The target is a bacterial CENP-V/GFA domain-containing protein: MASPQKSWRHGECHCGEVGFAVNLPDSVVALSCNCSICAKTGFIHLIVEKDDFKIERGAESLTTYTFGTHEAKHLFCSKCGVKSFYVPRSHPDGWSVNLRALDADADLQLRFEEFDGANWEKNVSKINPELAQPGANDA

The starting binder is a nanobody, numbered sequentially like the target: QVQLQESGGGLVQPGGSLRLSCAASGSISSINSEGWYRQPPGKQREWVATITRYGSLYYADSVKGRFAISRDNAKNTVYLQMNDLKPEDTAVYYCNARSDKGRSWGQGTQVTVSS

Here is the predicted structure of the unmutated complex.
């Protein structure tokens, strides 16, 4: 047991073509964001570092969508359209995992918080303190 | 509500073969993917293989070329053919199915690879 505070959990898109694992502690913050793409997708964010996430299968079946500054890389299963995870603008060296795509786990305690991503520049330091004095960026 | 029943585990020598079966019942028409995970002694459960509703087959790198997943739709059964077994393949193997009701798991079947 190299790290007793985290364990790998699994999830997938609706059709099963894209599967992933994410390494999470027993208590996590799940973010709800009001920006346009998050509102349209219903995405609930579990933001993790690069080493706490891996694509198990189906990377070749992902469709990439970018817009605005093209910093965020939105990734959808090309077969069923589900957005299971993506590379967020706020954490370009990390991942955002969609809670809705994660397998249910009774031992995972969730605290839900809202993030005003429609006003990204004003608020991004609340989820990434390294960006406390941000320039103009997409939400 | 999908119910899964595994069978076919056992003790085998290195280099040997086993075939695991996973029979599904209940609300099986909504199954989108089926597969196998395993839990080696003292380790976390890890993904092994998946067969999707489209018939796509996926394997973890550690088993690629040695294991083969297949499905018999008439029997509602998924198989895992395990060839060239190694001591590191020792684990409890769990089948799963993902449906509209979420992910369902079998009870697990022990595979032990030992000389």

The site centres on target residues E12 to E17, with R57, K79 and D103 nearby. The binder's three CDR loops meet this patch, while its framework reaches target S7, W8, H10, E56 and R57. All structures and binding effects here are computed, and none is measured.

Problem 1. What follows from N to D at position 32, in the binder's CDR1?

Solution. Computed binding is about unchanged, and the starting design remains the incumbent, the best so far. N32 hydrogen-bonds to the backbone of target H14 and rests against H14 and C15. Aspartate only grazes them, suggesting that these contacts are dispensable.

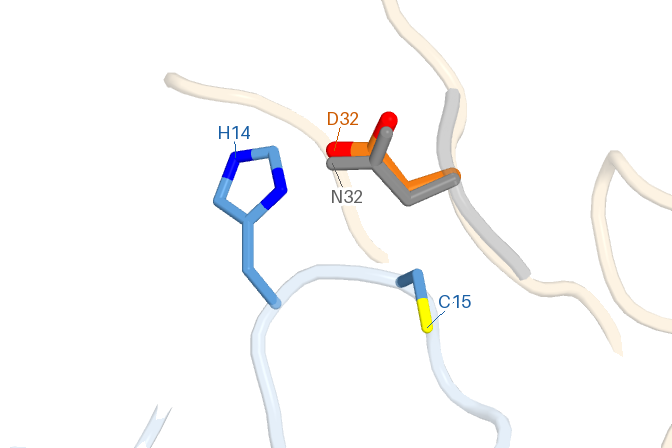
N to D at position 32 beside target H14 and C15, with the old side chain gray, the new one orange and the target blue. The close-ups each come from a single predicted structure, whose polar contacts are dashed; the text goes by what most predictions agree on, which may be fewer bonds.

Problem 2. How does S to R at position 33, also in CDR1, fare?

Solution. It underperforms in silico. Serine's hydrogen bond to target E12 becomes a salt bridge, and arginine touches G16, but its charge lies near target R57. Binder R103 also loses its E12 bridge and binder T52 its G16 contact, so repulsion and competition may outweigh the gain.

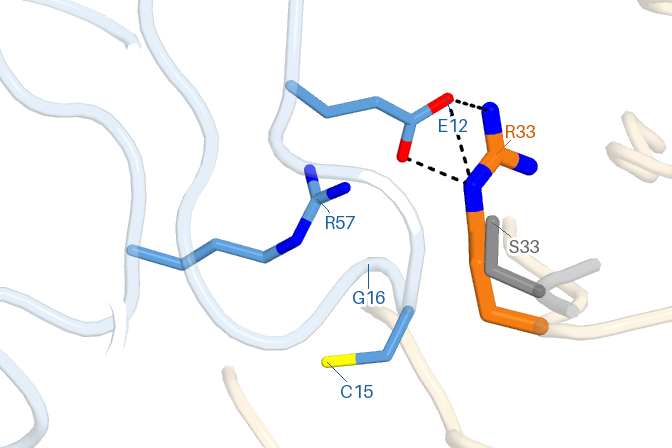
S to R at position 33, with target E12, C15, G16 and R57.

Problem 3. What does R to D at position 103, in CDR3, do?

Solution. Computed binding goes down sharply. Arginine forms salt bridges with the target's E12 and D103, whereas the variant cannot be placed reliably. These acids probably repel another carboxylate.

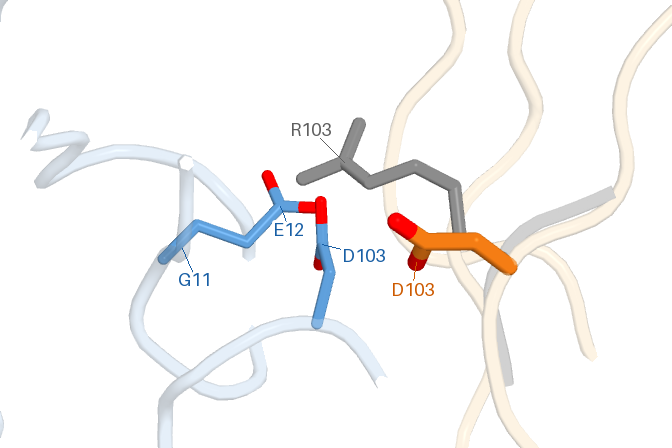
R to D at position 103, overlaid on the earlier pose, with target G11, E12 and D103.

Problem 4. What is the effect of T to F at position 52, in CDR2?

Solution. The predicted effect is strongly negative. Threonine lies against target G16 and E17 and hydrogen-bonds to E17. Phenylalanine yields no dependable complex, plausibly because it lacks the hydroxyl and needs more room.

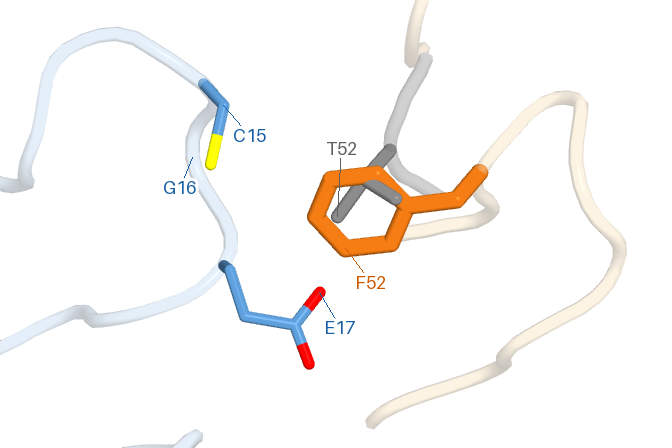
T to F at position 52, with target C15, G16 and E17.

Problem 5. How does S to D at position 56, in CDR2, compare?

Solution. It outperforms the incumbent in silico and takes its place. Serine hydrogen-bonds to target E17. Aspartate instead nestles against E17, despite their like charges, and forms a salt bridge with target K79. Binder Q44 also gains a hydrogen bond to the backbone of target K6. The larger polar side chain may fit better, though the contacts cannot separate fit from charge.

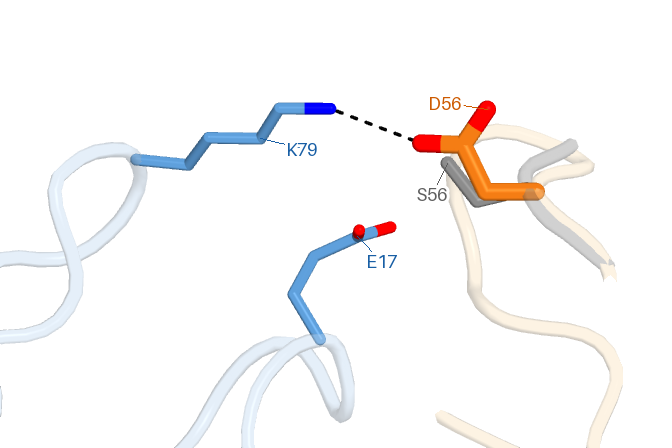
S to D at position 56, with target E17 and K79.

Problem 6. With D56 carried forward, what comes of D to S at position 100, in CDR3?

Solution. The replacement is computed to be highly unfavorable. Aspartate only brushes target H14, yet the serine variant has no reliable placement. The contacts do not explain this.

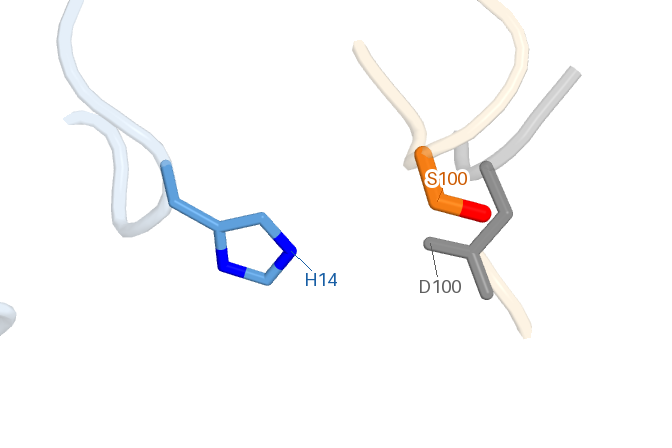
D to S at position 100, overlaid on the earlier pose, with target H14.

Problem 7. This round brings T to H at position 50, in CDR2. What happens?

Solution. Computed binding goes down. Both side chains touch target R57 and hydrogen-bond to it. Binder Y58 gains contact with target G58 while binder T52 loses target G16, hinting that the larger ring disturbs its neighbours.

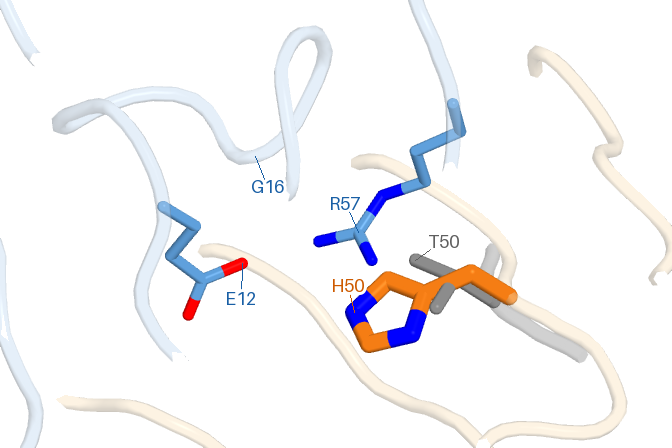
T to H at position 50, with target E12, G16 and R57.

Problem 8. Where does R to L at position 98, in CDR3, lead?

Solution. The variant underperforms badly in silico. In the incumbent, arginine lies against target E12 and H14, forms a salt bridge with E12 and hydrogen-bonds to the backbone of C13 and H14. Leucine's side chain can make none of these polar links, which probably explains why no convincing complex emerges.

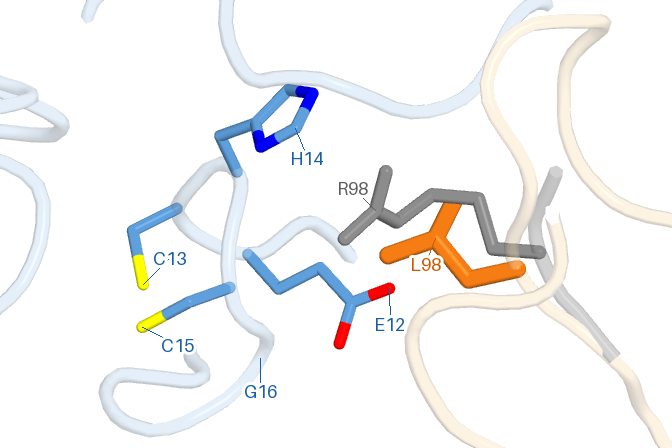
R to L at position 98, overlaid on the earlier pose, with target E12 through G16.

Problem 9. What about R to W at position 53, in CDR2?

Solution. Computed binding falls steeply. Arginine's only contact is with target C15, and with tryptophan the binder's placement becomes uncertain. The rigid ring may not fit, but that contact alone hardly explains the loss.

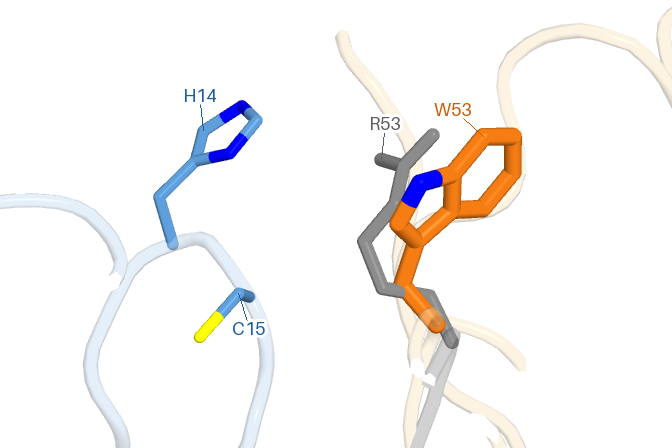
R to W at position 53, with target H14 and C15.

Problem 10. How does the design respond to Y to F at position 58, in CDR2?

Solution. The predicted effect is severely negative. Tyrosine rests against target E17 and R57 and hydrogen-bonds to E17, while the variant finds no trustworthy arrangement. Only the hydroxyl is removed, so its hydrogen bond appears important.

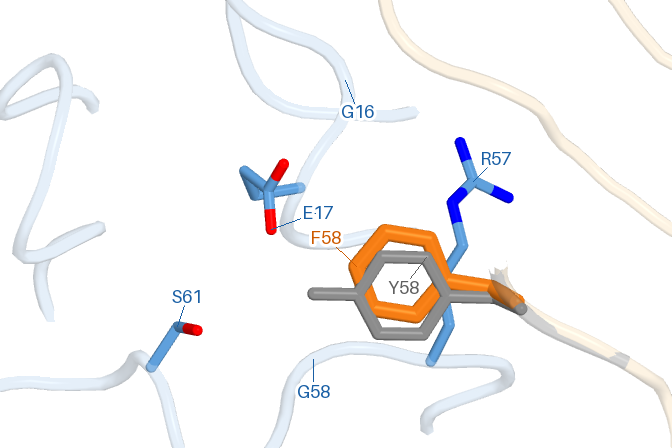
Y to F at position 58, overlaid on the earlier pose, with target G16, E17, R57, G58 and S61.

Problem 11. What results from T to Y at position 50, in CDR2?

Solution. It is computed to be very unfavorable. Threonine's hydrogen-bonded fit against target R57 gives way to an uncertain complex. Taken with histidine, this suggests that the penalty grows with side-chain size.

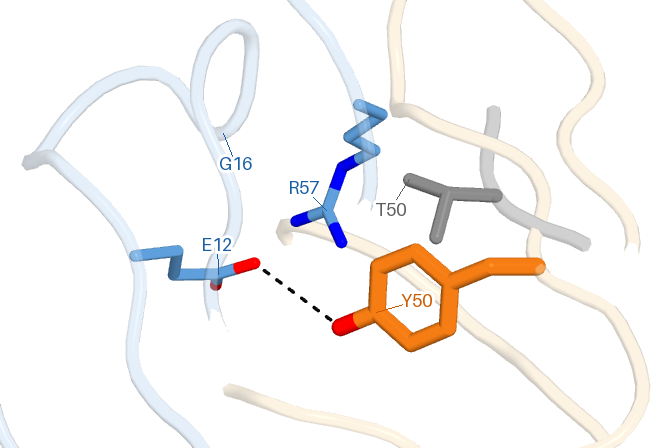
T to Y at position 50, with target E12, G16 and R57.

Problem 12. How does Y to A at position 54, in CDR2, fare?

Solution. Computed binding goes up, and the variant becomes the incumbent. Tyrosine contacts target C15, E17 and K79, whereas alanine scarcely reaches E17. Binder N32 recovers the H14 backbone hydrogen bond and C15 contact it has in the starting design, and binder R53 leaves C15. Removing the ring may let the loops settle better.

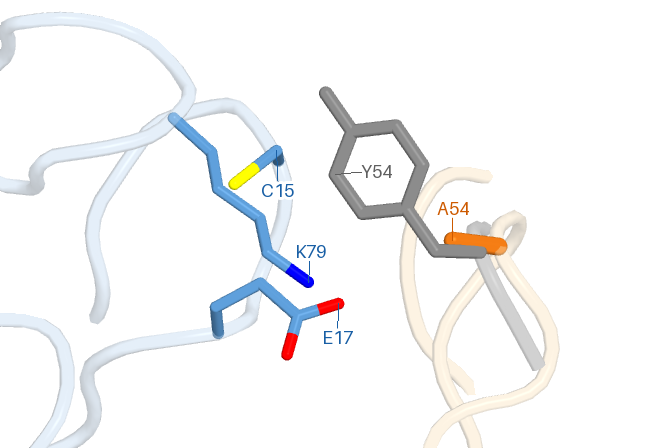
Y to A at position 54, with target C15, E17 and K79.

Problem 13. With A54 carried forward too, what does D to N at position 56 do?

Solution. The predicted effect is about neutral, so D56 stays. Asparagine gives up the salt bridge to target K79 but stays against target E17, exchanging a like-charge pairing for a hydrogen bond. These changes may cancel.

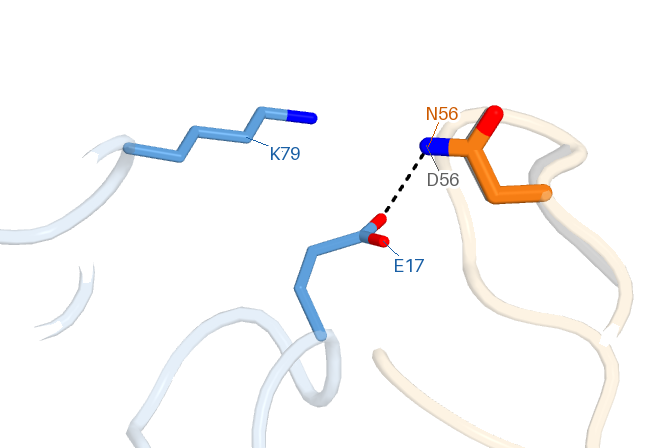
D to N at position 56, with target E17 and K79.

Problem 14. This round brings R to Y at position 98, in CDR3. What follows?

Solution. Computed binding drops far below the incumbent's, and no reliable placement is found. Tyrosine has a hydroxyl but no positive charge, and apparently cannot reproduce arginine's hold on target E12 and the backbone of C13 and H14.

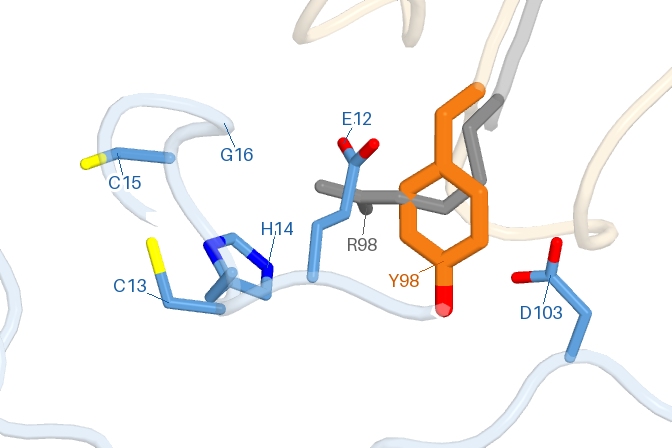
R to Y at position 98, with target E12 through G16 and D103.

Problem 15. And R to H at position 98?

Solution. It underperforms in silico. Histidine still touches target E12 but loses the salt bridge, the backbone hydrogen bonds and the H14 contact. Shorter and mostly neutral, it seems to lack the reach and charge that suit this spot.

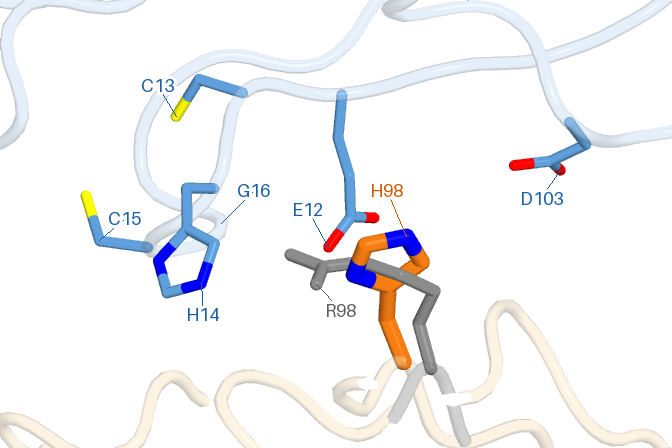
R to H at position 98, with target E12 through G16 and D103.

Problem 16. What comes of N to I at position 32, in CDR1?

Solution. The replacement is computed to be strongly unfavorable. Isoleucine lies against target H14 and C15 without asparagine's hydrogen bond, and binder R98 loses its packing against H14. Aspartate also lacks that bond at no evident cost, so the branched, nonpolar side chain is the likelier cause.

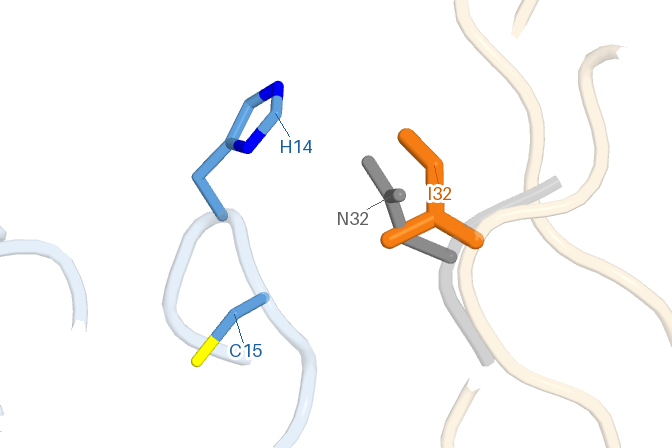
N to I at position 32, with target H14 and C15.

The best design overall outperforms the start in silico, has a confidently predicted interface, and carries S to D at position 56 and Y to A at position 54: QVQLQESGGGLVQPGGSLRLSCAASGSISSINSEGWYRQPPGKQREWVATITRAGDLYYADSVKGRFAISRDNAKNTVYLQMNDLKPEDTAVYYCNARSDKGRSWGQGTQVTVSS

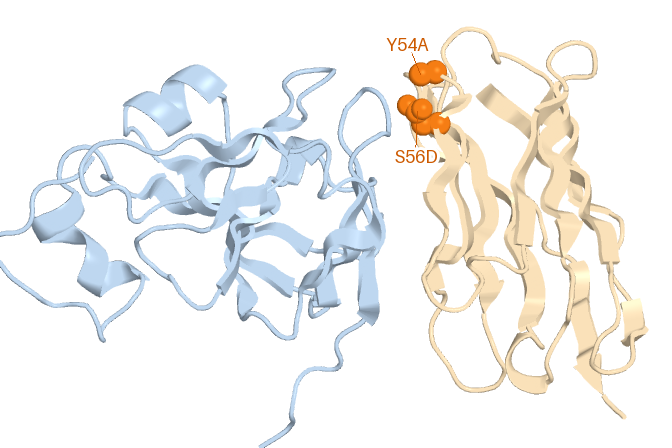
The final complex, with the target pale blue, the binder pale orange and the side chains changed from the start as orange spheres.

The predictions favor arginines at binder positions 98 and 103, both paired with target E12, the first also holding the C13 and H14 backbone and the second reaching target D103. Around target E17 and R57, they favor the hydroxyl-bearing binder residues T50, T52 and Y58. On the binder, alanine suits position 54, serine suits 33, and aspartate or asparagine suits 32 and 56. Framework Y37, Q44 and W47 add contacts but remain untested.

The predictions argue against rings at binder positions 50, 52 and 53, arginine at 33, isoleucine at 32, replacing R98 or R103, and removing the Y58 hydroxyl. They also favor keeping binder D100, despite its faint contact with the target.